The target was a CENP-V/GFA domain-containing protein from Alphaproteobacteria. Its binding site combined a largely hydrophobic helical stretch near the C-terminus with neighbouring loops and short helices bearing aromatic and charged side chains.

Target sequence: MTGRCLCGGVTVRLSMPTDEVGVCHCRLCRRWGGGPWMAVQVPGSEITGETLVVYRSSSFAERGFCGRCGSHVFHRPRQGPELAISTGLLENPDFRIAREIFDDARPPFYRFEADSVKRSGLSMALEWLPKLIGRRLGLR

Starting binder sequence: DEIIKRILTQTIKNMITIVETAKEFVKMMKEMYVGVDGKNEWDKKKYDEVKDGVYLVAITQIIISFKKQIKITIKKLKNHLQ

Computed backbone of the complex, before any changes:
């Protein structure tokens, strides 16, 4: 499965197809893109293109976008293996929203009708923080 | 004696890393909830709940790290005794 940014300067290639879309409702994602972040995560995905710009959004994460057209491309935890690629760069008619994270940070003016697994920010923190600490200590 | 000194030094380094990581994580979590309309501040109740949860994880990780250092030391001593 392949995709590109609006101008074509950045290309993404998924190692395998996927139908499962994850949505993040946190304020950082909404401030970055003007809405919730909808992405797919597939191991071994590749991103190429000379117009790709990488922004260190925190000590925990970086975000990629096309410097020519502004298309948002990816979100990556700095110490996580998973690269989240924008669904907007891809075309899959079978995409479905499977998971919504930071659902307790979602502002009240919108809501998805999809039947999804919803996670609060505390739930995500309790899952993610031990993994981050382990990586920073050099533990597997 | 030198073995004990190494264990204490590494344990202190691990504790500092864990505590600093937890502090950074709480700051990031707070930023994820500040509302679009400026009224939906991260309220004190939610902040305390997340902060307590994060630091409980940090304490747990410190204990796990200390237990691993003890296990490594015991294993090294057994190998030395033949």

The binder, an 82-residue minibinder, faced this site with two helices. Each design was made from, and compared with, the best variant so far, termed the working design. All structures and outcomes were computed rather than measured, with the effect of each mutation inferred from how a structure prediction rated the interface.

The first design, Phe25Glu/Tyr33His/Lys68Tyr, was expected to be a weaker binder than the start. In the binder's first helix, Phe25 had lain against target Ala125, Trp128 and Leu129; glutamate kept only Ala125 and paired with target Arg78. His33 preserved the tyrosine's hydrogen bond to target Asp104 but not that to the Gly121 backbone, while Tyr68 reached target Leu139. The losses at the two aromatic positions probably outweighed the new contacts.

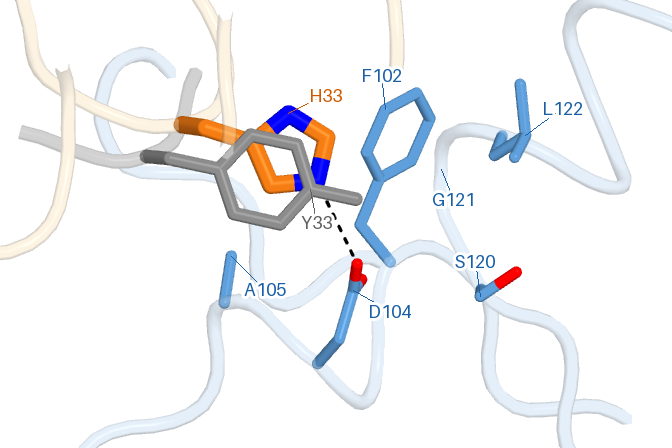
Tyr33His, with the old side chain in gray, the new one in orange and target residues, including Phe102, Asp104 and Gly121, in blue. Each close-up shows one of several predicted models, with close polar atoms joined by dashes; a bond that most other predictions lack is treated as absent in the text.

For Phe25Leu/Tyr33Glu/Lys46Glu, the predicted effect was also negative. Leu25 remained hydrophobic but fell short of target Trp128. Glu33 formed a salt bridge with target Arg27, abandoning the tyrosine's site among Phe102, Asp104 and Ala105, and Glu46 lost the lysine's marginal contact with target Asp104. That acidic residue may have disfavoured both new carboxylates.

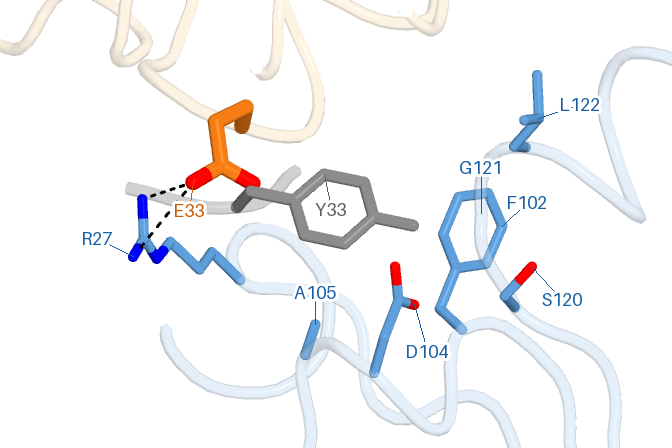
Tyr33Glu with target Arg27, Phe102, Asp104 and Ala105.

Val54Leu had a neutral predicted effect. This second-helix position already touched target Leu129, and the longer leucine added Ala125 without evident benefit.

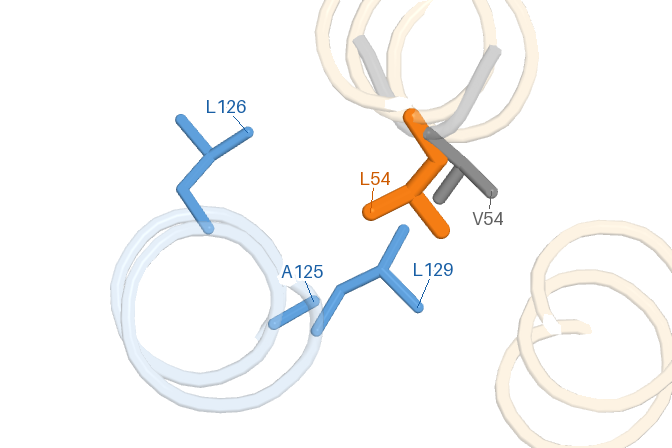
Val54Leu beside target Ala125, Leu126 and Leu129.

Met28Phe was likewise expected to bind about as well as the start. The ring retained the methionine's contact with target Phe60 and extended to Ser58, suggesting that either hydrophobic side chain could cover this surface.

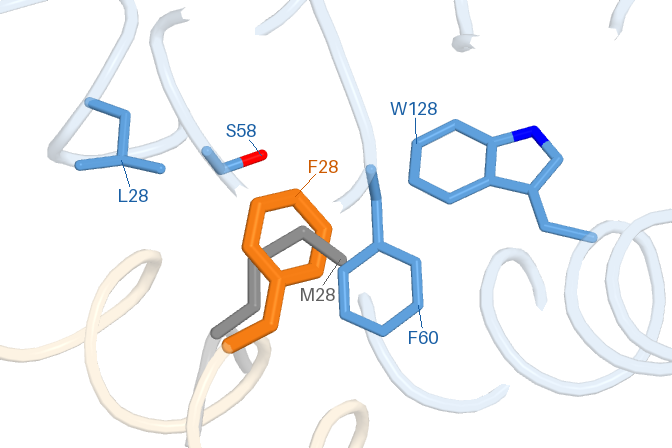
Met28Phe with target Leu28, Ser58, Phe60 and Trp128.

With Val34Asp, predicted binding was essentially unchanged. At the end of the first helix, Val34 had hydrogen-bonded through its backbone to target Arg27. Aspartate only grazed that arginine and, despite its complementary charge, formed no salt bridge.

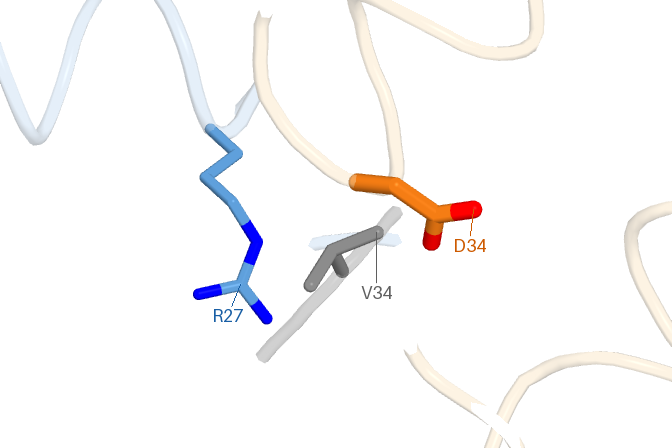
Val34Asp and target Arg27.

Glu49Ala made no appreciable difference to the prediction, consistent with a second-helix position where neither side chain held a stable contact with the target.

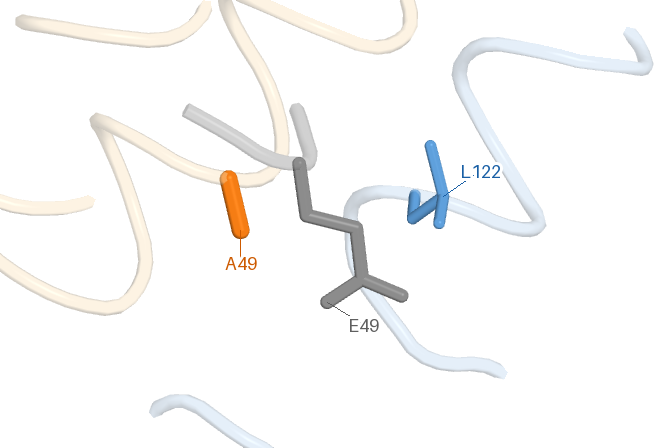
Glu49Ala shown with target Leu122.

The predicted effect of Met32Phe/Val54Ile/Gln61Ile was neutral. Phe32 kept the backbone hydrogen bond to target Arg27 and added target Leu28, Ile54 gained target Ala125, and Ile61 met target Pro130 and Ile133 as glutamine had. Binder Glu24 meanwhile lost contact with target Phe60. The added hydrophobicity brought no net advantage, and the starting sequence remained the working design.

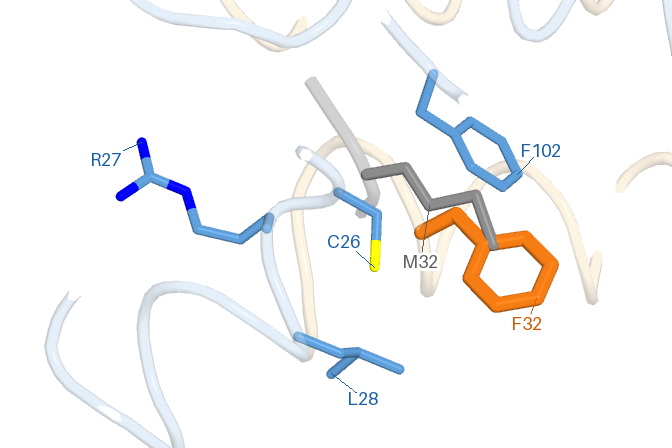
Met32Phe among target Cys26, Arg27, Leu28 and Phe102.

Ile18Lys/Val36Met/Val50Met was expected to be a stronger binder and became the working design. Lys18 rested on target Ile133 and Leu137, as isoleucine had. Position 36, in the binder's loop, made no lasting contact before or after, and Met50 exchanged the valine's packing on target Leu122 for a faint touch on Asp104. Elsewhere, binder Thr21, Glu24 and Met32 gained target Phe60, Ser59 and Trp128, respectively, while Thr21 lost its hydrogen bond to target Arg136 and binder Val57 left target Leu129 and Pro130. The binder may have settled differently, but the mutated residues' own contacts did not explain the gain.

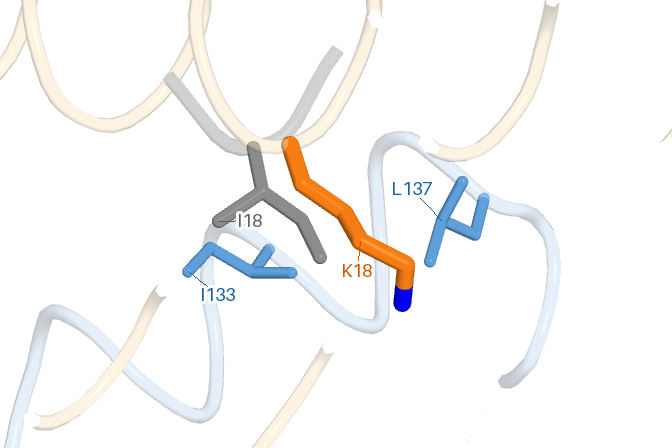
Ile18Lys beside target Ile133 and Leu137.

On this new background, Val54Leu again left predicted binding about the same. Valine now merely brushed target Leu122, and leucine made only glancing contact with that residue and Ala125, so the position appeared peripheral.

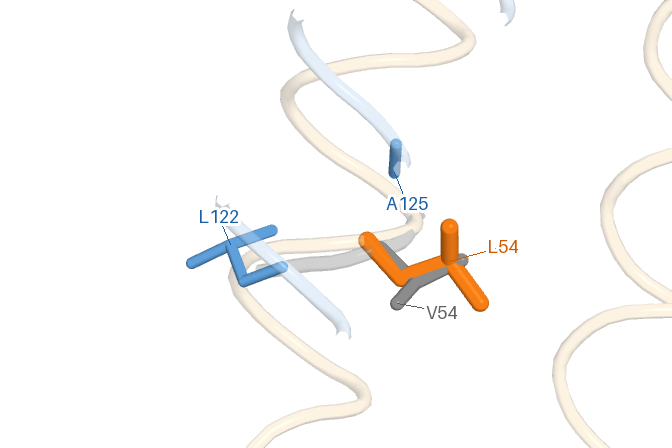
Val54Leu with target Leu122 and Ala125.

Asn14Phe/Glu24Asp/Lys46Gly had a strongly negative predicted effect. Phe14 lost the asparagine's contact with target Leu137, and Gly46 gave up most of the lysine's contact with target Asp104. Asp24 stayed against target Phe60 but lacked the glutamate's salt bridge to Arg136, plausibly because it was a methylene shorter. Binder Thr17 and Thr21 also lost packing, and no single mutation could be held responsible.

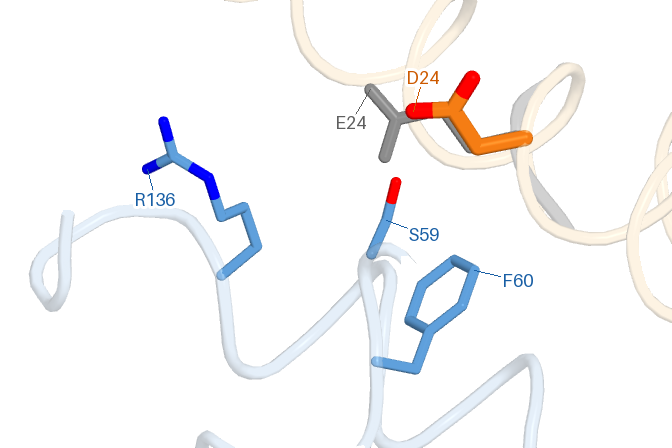
Glu24Asp with target Ser59, Phe60 and Arg136.

Asp37Gly/Trp42Tyr/Gln61Ile was expected to be a weaker binder. Glycine removed the salt bridge from the binder's loop to target Arg31. In the second helix, Trp42 had spanned target Ala105, Arg106, Pro107 and Pro108, whereas the smaller tyrosine reached only Pro108. Because Ile61 kept the glutamine's partners and had appeared earlier in a neutral design, the other two mutations were the likelier causes.

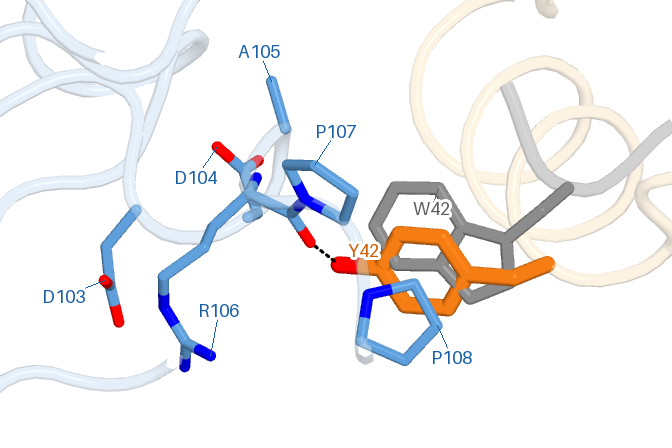
Trp42Tyr alongside the target segment from Asp103 to Pro108.

For Ala22Asn/Phe25Leu/Trp42Asn, the expectation was a much weaker binder. Asn22 made firmer contact with target Leu129 than alanine had. However, Leu25 held only target Ala125 and Leu129, where phenylalanine had also engaged Phe60, Trp128 and Leu132, and Asn42 kept none of the tryptophan's contacts. Removing broad aromatic surfaces from two separate patches probably accounted for the large effect.

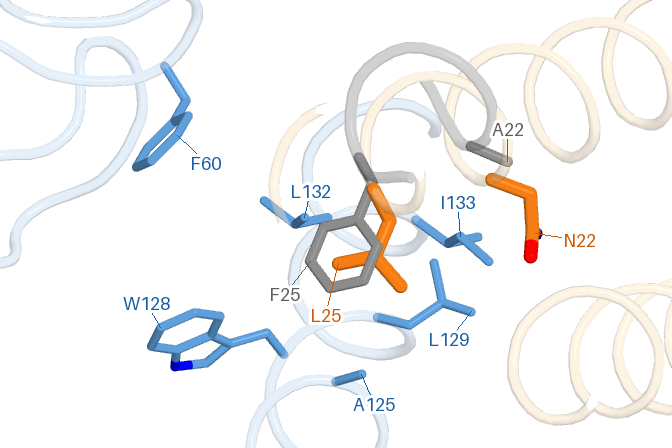
Phe25Leu and Ala22Asn with target Phe60, Ala125, Trp128, Leu129, Leu132 and Ile133.

Lys18Ala/Phe25Tyr/Met28Trp was neutral in its predicted effect and was not carried forward. Tyr25 retained all the phenylalanine's partners, in keeping with a preference for an aromatic ring. Trp28 added target Trp128, while Ala18 lost target Leu137 and scarcely reached Ile133. Gains and losses may have cancelled.

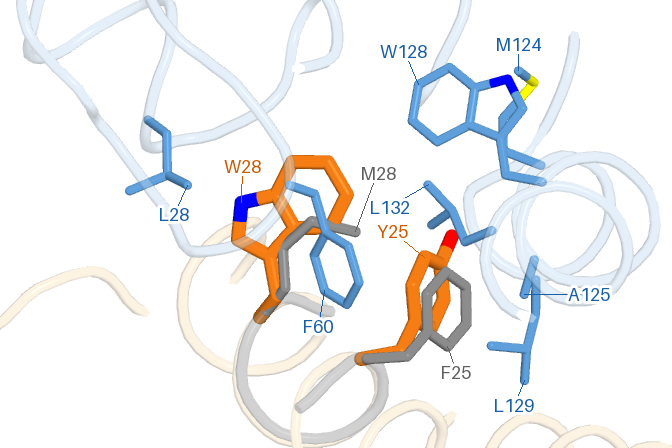
Phe25Tyr and Met28Trp among target residues including Phe60, Ala125, Trp128 and Leu129.

The predicted effect of Tyr33Asp alone was strongly negative. Tyrosine had packed among target Phe102, Asp104, Ala105 and Gly121, hydrogen-bonding to Asp104 and the Gly121 backbone. Aspartate made only a slight contact with target Arg27, and binder Trp42 also lost target Ala105 and Arg106. Together with the histidine and glutamate designs, this suggested that the site required both a large ring and a suitably placed hydrogen-bonding group.

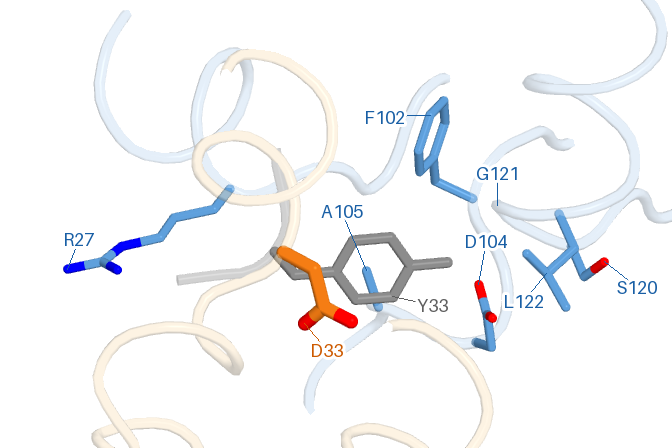
Tyr33Asp with target Arg27, Phe102, Asp104, Ala105 and Gly121.

Glu24Arg/Met28Phe/Lys46Arg was expected to bind more weakly than the working design. Arg24 lost the salt bridge to target Arg136, replacing a complementary charge with a like one. Phe28 gained target Trp128 and Arg46 hydrogen-bonded to the backbone of target Asp104, but binder Asn14, Thr17 and Thr21 each lost packing. Since Met28Phe alone had been neutral on the earlier background, the charge reversal was the most plausible cause, although it was not isolated.

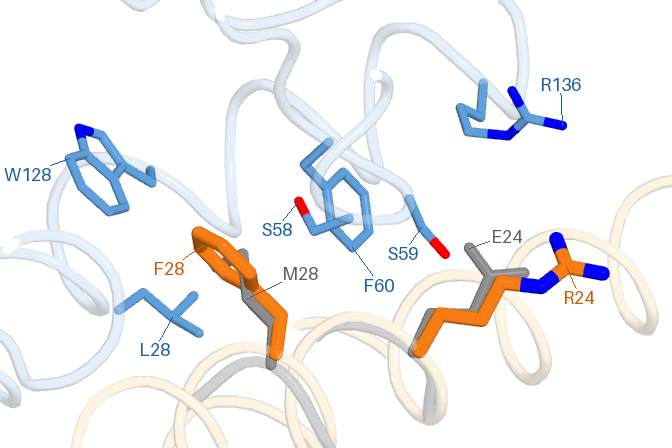
Met28Phe and Glu24Arg with target Ser58, Ser59, Phe60, Trp128 and Arg136.

Lys18Ile, which restored the starting residue, had a positive predicted effect and was retained. Both side chains lay against target Ile133 and Leu137, so the contacts alone did not explain the difference. Isoleucine probably suited this nonpolar patch by offering more surface than alanine without the charge of lysine.

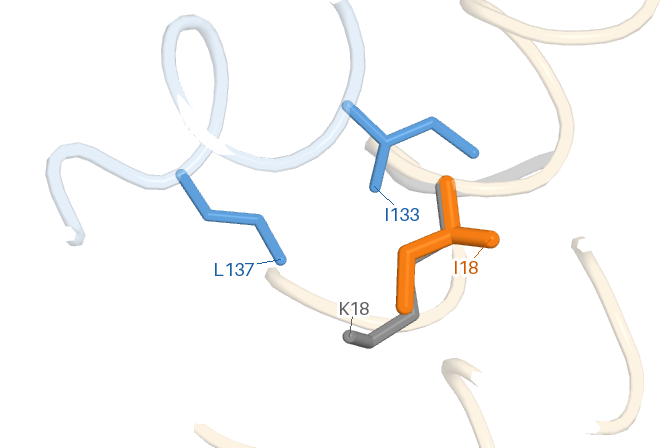
Lys18Ile beside target Ile133 and Leu137.

This gave the best design overall: DEIIKRILTQTIKNMITIVETAKEFVKMMKEMYVGMDGKNEWDKKKYDEMKDGVYLVAITQIIISFKKQIKITIKKLKNHLQ

It differed from the start only by Val36Met/Val50Met, yet was expected to be a much stronger binder, with a confidently predicted interface. Neither methionine held a steady contact with the target, so their benefit may have been indirect, and their contributions were never separated.

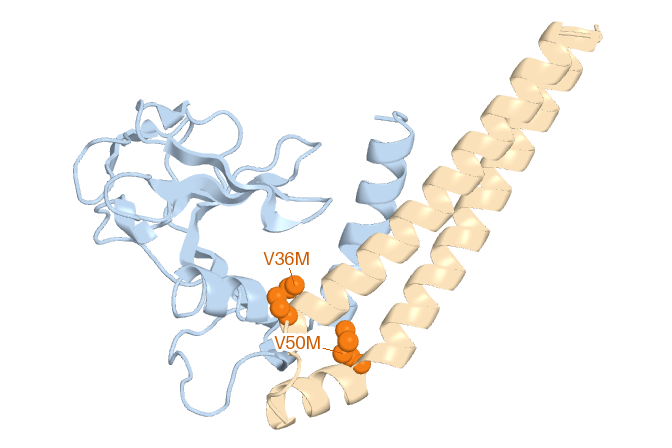
The final complex, with the target in pale blue, the binder in pale orange and the Val36Met and Val50Met side chains as orange spheres.

Overall, the predictions favoured a binder anchored by aromatic side chains. The clearest case was Tyr33, packed against target Phe102 and hydrogen-bonded to Asp104 and Gly121. Designs with several mutations also supported phenylalanine or tyrosine at binder position 25 against target Trp128 and its neighbours, tryptophan at 42 across target Ala105 to Pro108, and glutamate at 24 to reach target Arg136. Isoleucine was preferred to lysine at binder position 18, and the methionine pair to valines at 36 and 50, whereas extra hydrophobic bulk at 28, 32 and 54 offered no evident gain. The changes to avoid, according to the predictions, were an acidic residue at 33, smaller or nonaromatic side chains at 25 and 42, and a shortened or positively charged one at 24.